The target is acyl carrier protein from Algibacter: MNDIILKYIKEDLLNNEIEDDFDDSEDLLGGGILDSLGMVQLIAFVENEFKIQVGPEDMIIENFMTVGHIVNYIKGK

The starting antibody Fv, numbered sequentially along each chain: VH: EVQLVESGGGLVQPGGSLRLSCAASGFTFSDSYIHWVRQAPGKGLEWVGAIYPKSGRTNYADSVKGRFTISADTSKNTAYLQMNSLRAEDTAVYYCARAEYIGVILVIDYWGQGTLVTVSS VL: DIQMTQSPSSLSASVGDRVTITCRASQVKISLVAWYQQKPGKAPKLLIYANSILQSGVPSRFSGSGSGTDFTLTISSLQPEDFATYYCQQEHRNLYTFGQGTKVEIK

A model of the two together, with the target as the first chain:
Amino acid sequence: MNDIILKYIKEDLLNNEIEDDFDDSEDLLGGGILDSLGMVQLIAFVENEFKIQVGPEDMIIENFMTVGHIVNYIKGK
Amino acid sequence: EVQLVESGGGLVQPGGSLRLSCAASGFTFSDSYIHWVRQAPGKGLEWVGAIYPKSGRTNYADSVKGRFTISADTSKNTAYLQMNSLRAEDTAVYYCARAEYIGVILVIDYWGQGTLVTVSS
Amino acid sequence: DIQMTQSPSSLSASVGDRVTITCRASQVKISLVAWYQQKPGKAPKLLIYANSILQSGVPSRFSGSGSGTDFTLTISSLQPEDFATYYCQQEHRNLYTFGQGTKVEIK
Repeated sequence: MNDIILKYIKEDLLNNEIEDDFDDSEDLLGGGILDSLGMVQLIAFVENEFKIQVGPEDMIIENFMTVGHIVNYIKGK
Repeated sequence: EVQLVESGGGLVQPGGSLRLSCAASGFTFSDSYIHWVRQAPGKGLEWVGAIYPKSGRTNYADSVKGRFTISADTSKNTAYLQMNSLRAEDTAVYYCARAEYIGVILVIDYWGQGTLVTVSS
Repeated sequence: DIQMTQSPSSLSASVGDRVTITCRASQVKISLVAWYQQKPGKAPKLLIYANSILQSGVPSRFSGSGSGTDFTLTISSLQPEDFATYYCQQEHRNLYTFGQGTKVEIK
């Protein structure tokens, strides 16, 4: 799961233009990797890729702050 | 009660320097984003830059990049705007503003009262 | 450099009028836009975020719409306290840009 999500961020959202690499523990918004629109796009990708629905009550940063948080959220679904 | 109080504005000559402070209270400072936004007299709002105090990460508008530096001291719940190589066009009221998460996005939701910086000979 | 262009720059209206302000982003295909109100001598106040979501405590006569590059703030029935300057704002790649503002004046 980590590699699929990291690949999507690096290749599709960032177009391989990020100069410094990052791992599954980096704060996506606070670390400057994504802006708010990028986060919304990432959540939509996660829904489609992993066949889950993110309800309004789960649309909180604690579920999506890092790739690690996203993987844990998916596992709890 | 959320409060943001800017200070340190004043009169400064072109080429000079000035440091503004933004004292925060009523929220968890280290979990917020602090923005600086300026407004020249009679003009619109112009974003200057932002800091995430927890990590120290900053971003700047092109118009100030290389001249202005944003920093934060989480032990004092205070953000700073260091302005160097000041120009007449930097004359403005400088606001600090807080961004908080609403869901999964960041939103600037509270503004201080502003402090006036005048760059003139 | 991302630019936000507001239209009109100013308008005159009467209490009870429907007011529409538009904002166009110059360089992005999809944007999240916020709208702010500023009265003379005061700091800006958030009205709408994420294109269409009302901030808590904002009257329901304010609404936002739009997608892509074109966004609209509407005041369905203008009230005396709504005479102010309105700004749109966009975030793109952690950079923030305001429109130049729209001043709403009493007719």

All structures and effects on binding here are computed, not measured, and reflect how a prediction model judged the interface.

## Round 1: L:E91R

The swap L:E91R, in CDR-L3, scored far below the starting design. L:Glu91 had rested against the target's Asp35 (target residues carry no chain prefix). Arginine might seem a natural partner for that acid, but the model could no longer place the binder reliably, leaving no contacts to interpret.

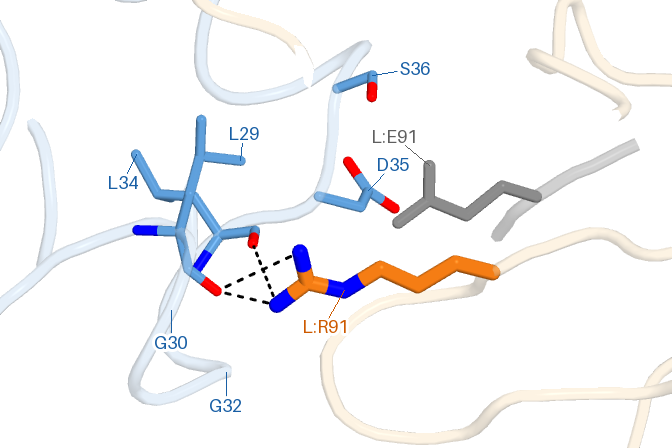
L:E91R near target Leu34, Asp35 and Ser36, with the old side chain gray, the new one orange and target residues blue. Throughout, dashed lines are the polar contacts of just the one model drawn; the description keeps to bonds found in a majority of the models.

## Round 2: H:I102A

In CDR-H3, H:I102A came out ahead in the prediction and became the current lead. Neither side chain touched the target consistently, so the contacts do not explain the gain. The smaller residue may have suited the loop's conformation.

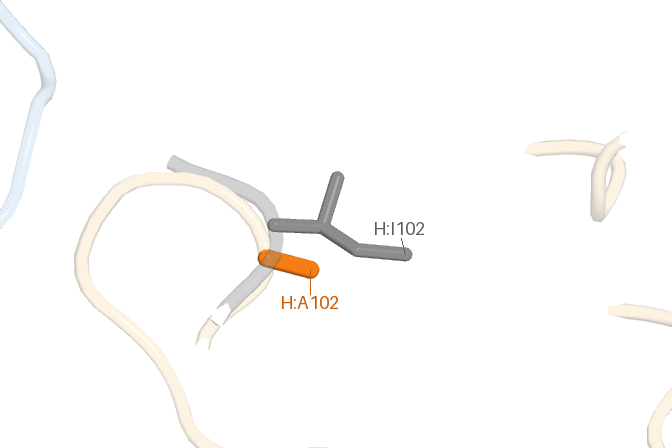
H:I102A, with no target residue close enough to draw.

## Round 3: H:Y101H/H:I105N/L:L32W

The calculation disfavored H:Y101H/H:I105N/L:L32W. In CDR-H3, H:His101 kept Ile61 but exchanged packing against Leu29 for a hydrogen bond to Asp27, while H:Asn105 left Ser36 and only grazed Leu29. In CDR-L1, L:Trp32 kept Ser36 but lost Leu37. The backbone hydrogen bond from H:Leu106 to Ser36 also disappeared. Poorer nonpolar packing is a plausible cause, though no single swap can be blamed.

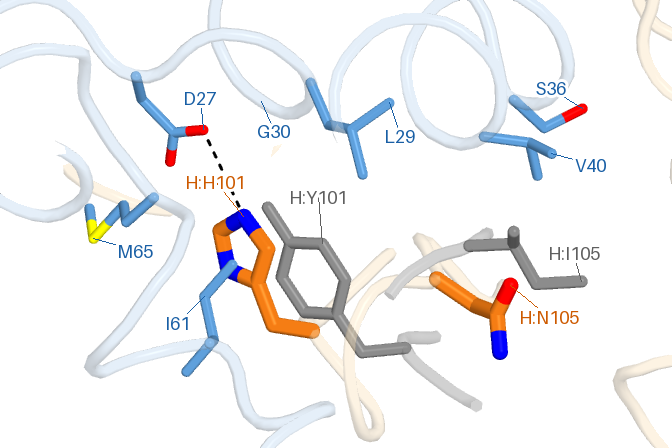
H:Y101H and H:I105N near target Asp27, Leu29, Ser36 and Ile61.

## Round 4: L:I53N

L:I53N scored level with the current lead and was not kept. This CDR-L2 position had no steady partner before or after. New contacts elsewhere, including a hydrogen bond from H:Tyr101 to Asp27, brought no net benefit.

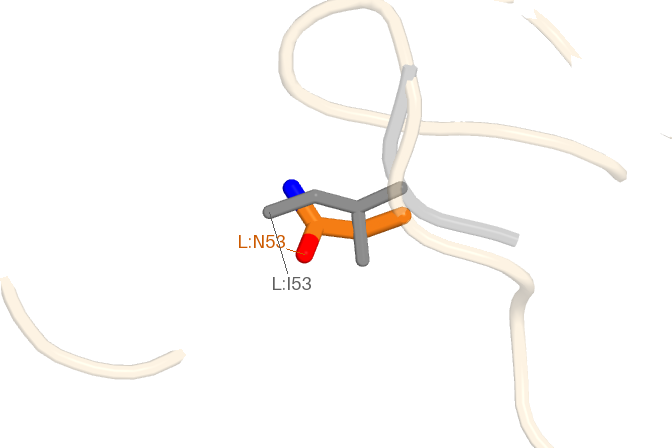
L:I53N, with no target residue within drawing range.

## Round 5: H:I105V

The predicted effect of H:I105V was neutral, so isoleucine stayed. Valine, also β-branched but one carbon smaller, preserved the contact with Ser36. Nearby, H:Val104 lost Met39 and H:Tyr101 gained a hydrogen bond to Asp27.

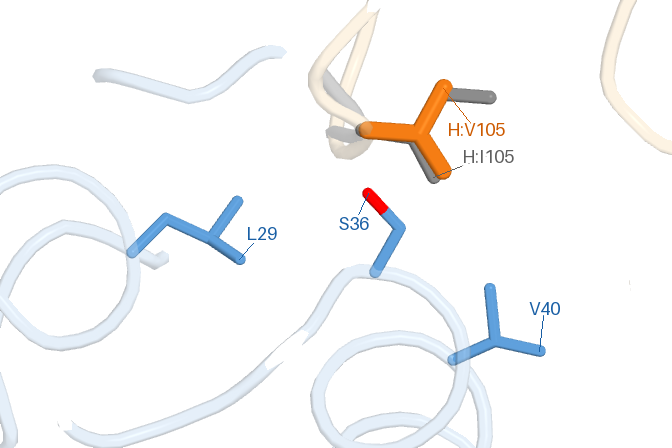
H:I105V beside target Leu29, Ser36 and Val40.

## Round 6: H:K54R

H:K54R, in CDR-H2, left the ranking essentially unchanged and was set aside. H:Lys54 had formed a salt bridge with Asp27, whereas arginine found no lasting partner. That bridge probably contributed little, as is common for ion pairs exposed to water.

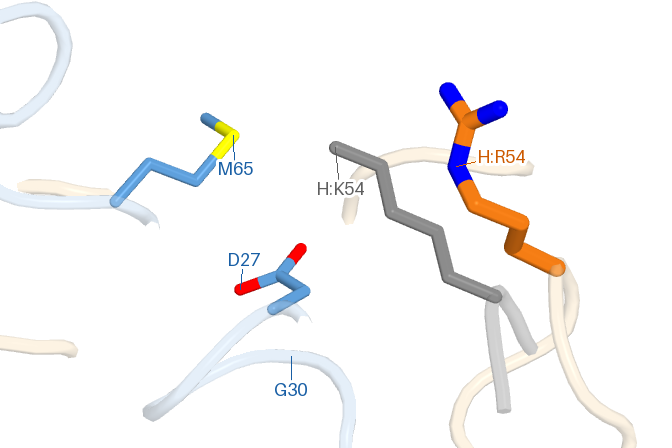
H:K54R near target Asp27, Gly30 and Met65.

## Round 7: L:I30E

With L:I30E in CDR-L1, the design ranked higher and became the current lead. Isoleucine had leaned on Leu37, while glutamate instead hydrogen-bonded to Gln41, about a helical turn further along. A carboxylate is a good acceptor for a glutamine amide, and this pairing apparently suited the site better than the hydrophobic one. Elsewhere, L:Asn94 gained packing against Gly32 and L:Glu91 lost a hydrogen bond to Ser36.

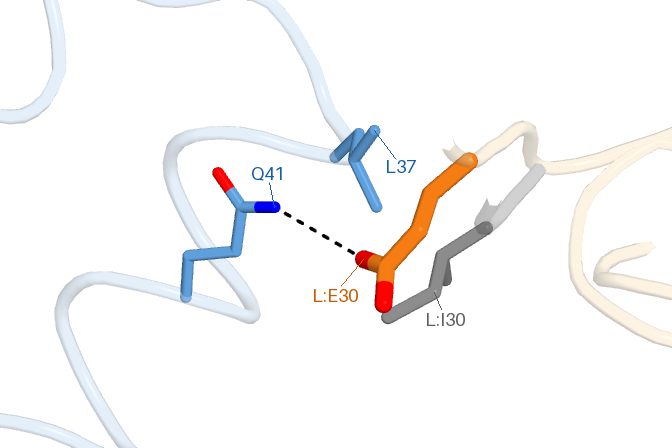
L:I30E with target Leu37 and Gln41.

## Round 8: L:L32F

L:L32F came out behind in the prediction and was dropped. Phenylalanine retained leucine's contacts with Ser36 and Leu37 and also reached Val40, and L:Glu91 recovered its bond to Ser36. The contacts do not account for the decline: touching more of the helix was not enough.

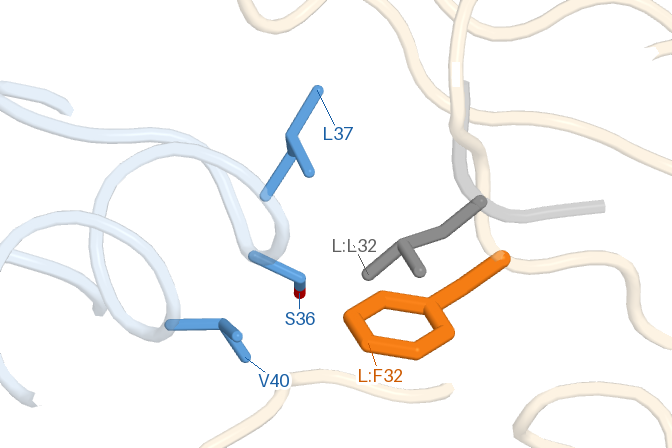
L:L32F against target Ser36, Leu37 and Val40.

## Round 9: H:K54R/L:K29T/L:E30I

Together, H:K54R/L:K29T/L:E30I had a strongly negative predicted effect, and the current lead stood. The first two positions had no steady target contact in either design. L:Ile30 returned to Leu37 at the expense of the hydrogen bond to Gln41. Undoing round 7 probably contributed, but the other swaps may have added to so large a drop.

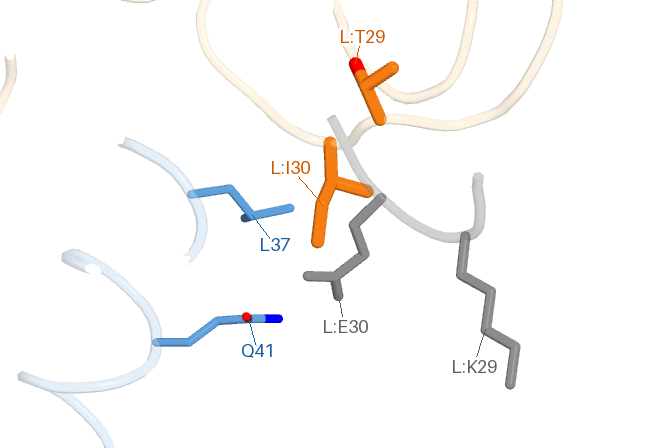
L:E30I and L:K29T with target Leu37 and Gln41.

## Round 10: H:Y33I/H:Y101M/L:L32Y

The calculation favored H:Y33I/H:Y101M/L:L32Y, and all three swaps entered the current lead. In CDR-H1, H:Tyr33 had hydrogen-bonded to the backbone of Leu29 and Gly30, whereas isoleucine merely brushed Gly30. H:Met101 preserved the nonpolar contacts with Leu29 and Ile61, and L:Tyr32 added Val40 to Ser36 and Leu37. In CDR-H2, H:Tyr52 gained Gly32 and H:Lys54 paired with Asp27 again.

The credit cannot be assigned to one swap. L:Tyr32 touched the same residues as the disfavored phenylalanine, so either its hydroxyl or the accompanying swaps presumably made the difference.

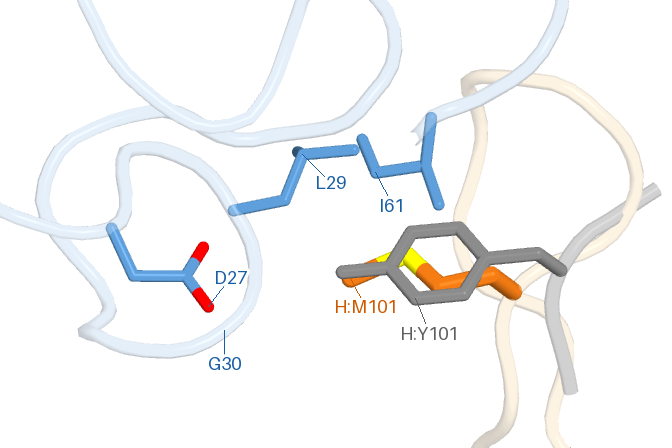
H:Y101M near target Asp27, Leu29, Gly30 and Ile61.

## Round 11: H:I33V/H:S55A/H:I105L

H:I33V/H:S55A/H:I105L ranked alongside the current lead and was not adopted. H:Val33 lost the faint contact with Gly30. In CDR-H2, H:Ala55 still lay against Gly31 but lacked serine's hydrogen bond to its backbone, and in CDR-H3, H:Leu105 kept Ser36. Unless opposing effects cancelled, neither lost contact mattered much.

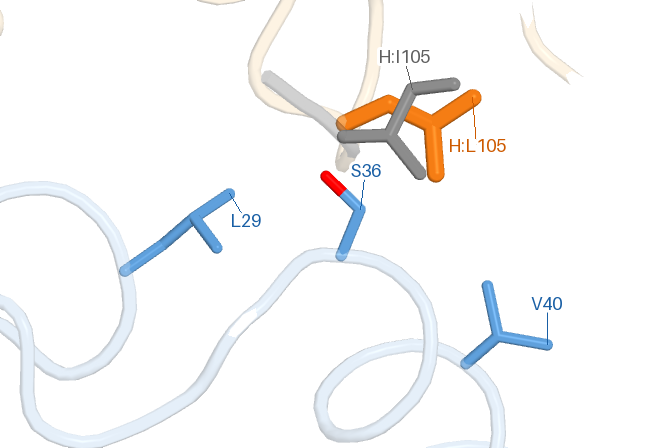
H:I105L beside target Leu29, Ser36 and Val40.

## Round 12: H:I33F

H:I33F scored far below the current lead and was discarded. The ring made fuller contact with Gly30 than isoleucine had, but H:Tyr52 lost Gly31 and Gly32, and H:Lys54 lost its packing against Asp27. Phenylalanine may have disturbed CDR-H2 by restoring tyrosine's bulk without the hydroxyl that had bonded to the target backbone.

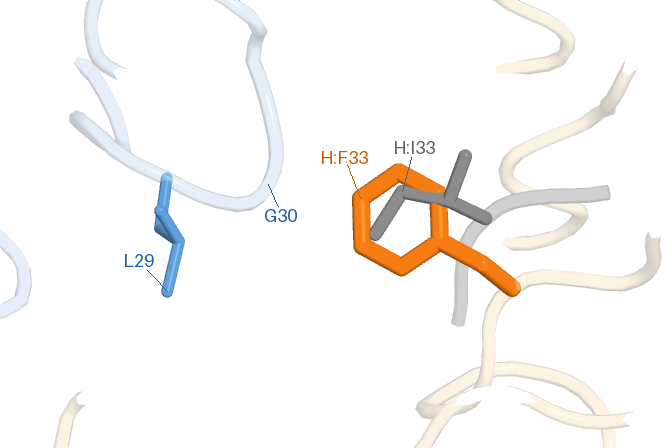
H:I33F next to target Leu29 and Gly30.

## Round 13: H:Y52L

The calculation strongly disfavored H:Y52L, so tyrosine stayed. Its ring had covered Gly30, Gly31 and Gly32, while leucine missed Gly32. The H:Lys54 salt bridge to Asp27 and the H:Ser55 hydrogen bond to Gly31 went too. Glycines leave their peptide planes exposed, and a flat ring probably fits over them better than a branched side chain does.

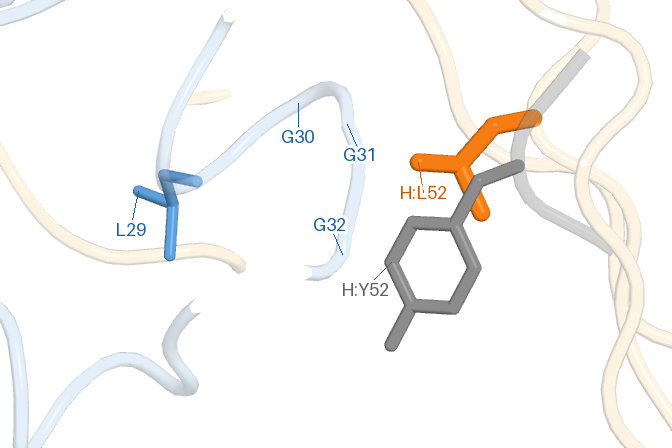
H:Y52L over target Gly30, Gly31 and Gly32.

## Round 14: H:M101Y

The reversion H:M101Y made no appreciable difference to the prediction, and methionine was retained. Tyrosine kept Leu29 and Ile61, reached Met65 and hydrogen-bonded to Asp27, while H:Val104 lost Met39. The shared hydrophobic contacts seem to be what counted. This also suggests that the gain in round 10 came from H:Y33I, L:L32Y or both.

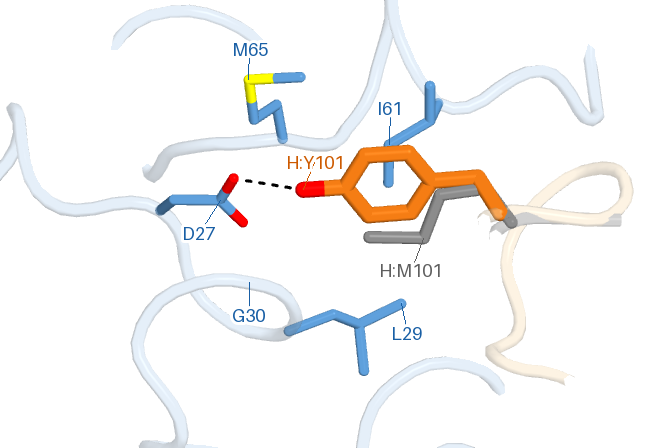
H:M101Y among target Asp27, Leu29, Ile61 and Met65.

## Round 15: H:Y52F/H:K54S/H:G103V

H:Y52F/H:K54S/H:G103V ranked far lower than the current lead and was not kept. H:Phe52 still covered the glycine stretch, and H:Ser54 replaced the Asp27 salt bridge with a hydrogen bond to the Gly30 backbone. In CDR-H3, H:Val103 touched Met59 but lost glycine's main-chain hydrogen bond with the Ile61 backbone. That loss is a reasonable suspect, since valine restricts backbone geometry, but the swap was never tested alone.

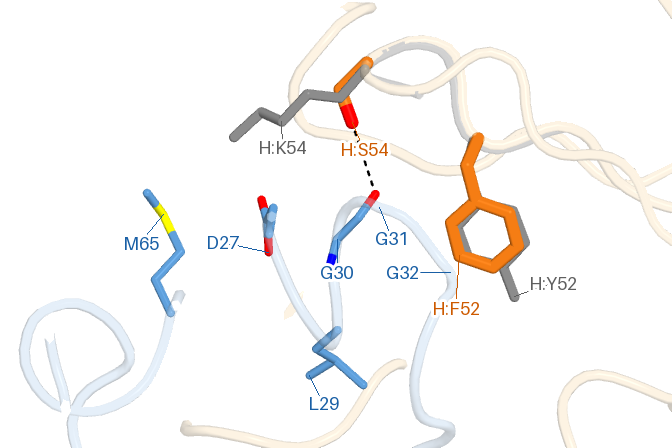
H:Y52F and H:K54S near target Asp27, Gly30, Gly31 and Gly32.

## Round 16: L:N94S

In CDR-L3, L:N94S scored about even with the current lead and was not carried forward. Asparagine had hydrogen-bonded to the Leu34 backbone and rested against Asp35, while the shorter serine only skimmed both. Those contacts therefore appeared dispensable.

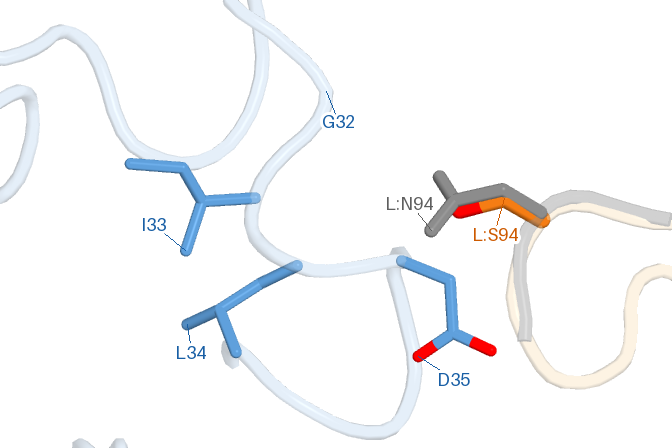
L:N94S beside target Leu34 and Asp35.

## Round 17: H:Y52W

H:Y52W was neutral in the prediction, leaving the current lead in place. Tryptophan spanned Gly30, Gly31 and Gly32 as tyrosine had. Set beside the leucine result, this suggests that the aromatic face mattered more than the hydroxyl.

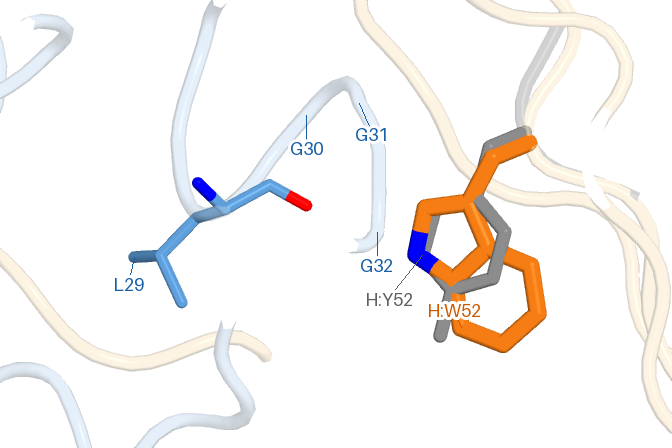
H:Y52W over target Gly30, Gly31 and Gly32.

## The final design and what the predictions favor

The best design came from round 10. It carried H:Y33I/H:Y101M/H:I102A/L:I30E/L:L32Y and ranked far above the start, with a confidently predicted interface.

Its sequence: VH: EVQLVESGGGLVQPGGSLRLSCAASGFTFSDSIIHWVRQAPGKGLEWVGAIYPKSGRTNYADSVKGRFTISADTSKNTAYLQMNSLRAEDTAVYYCARAEMAGVILVIDYWGQGTLVTVSS VL: DIQMTQSPSSLSASVGDRVTITCRASQVKESYVAWYQQKPGKAPKLLIYANSILQSGVPSRFSGSGSGTDFTLTISSLQPEDFATYYCQQEHRNLYTFGQGTKVEIK

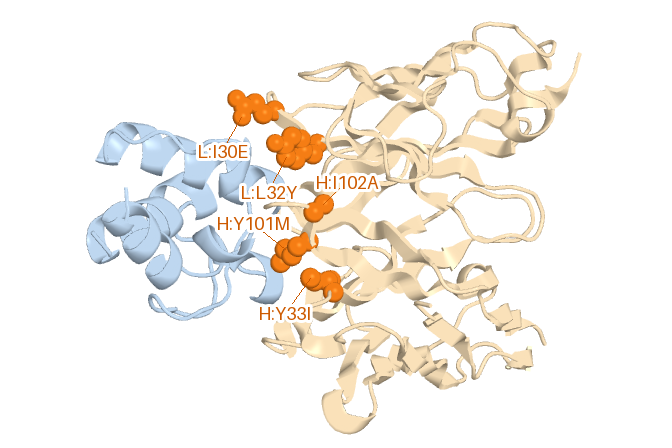
The final complex, with the target pale blue, the binder pale orange and side chains that differ from the start as orange spheres.

The predictions favor an aromatic face, tyrosine or tryptophan, at H:52 over the target's Gly30 to Gly32. Around it in the final model, H:Lys54 paired with Asp27, and H:Arg57 with Asp20 and Glu26. At H:33, a modest aliphatic residue such as isoleucine or valine appears to suit this arrangement.

In CDR-H3, they favor methionine or tyrosine at H:101 against Leu29 and Ile61, alanine over isoleucine at H:102, and probably glycine at H:103 for its backbone bond to Ile61. An aliphatic residue at H:105 serves against Ser36. H:Val104 met the hydrophobic patch of Met39, Ile43, Met59 and Ile60, and the H:Leu106 backbone bonded to Ser36, though neither position was varied.

On the light chain, the predictions favor glutamate at L:30 facing Gln41. Tyrosine at L:32 covered Ser36, Leu37 and Val40, but is supported only as part of a combination.

The calculations argue against arginine at L:91, leucine at H:52, and phenylalanine at H:33 or L:32. Added contacts alone were a poor guide to predicted binding, since both phenylalanines touched the target more fully and still ranked lower.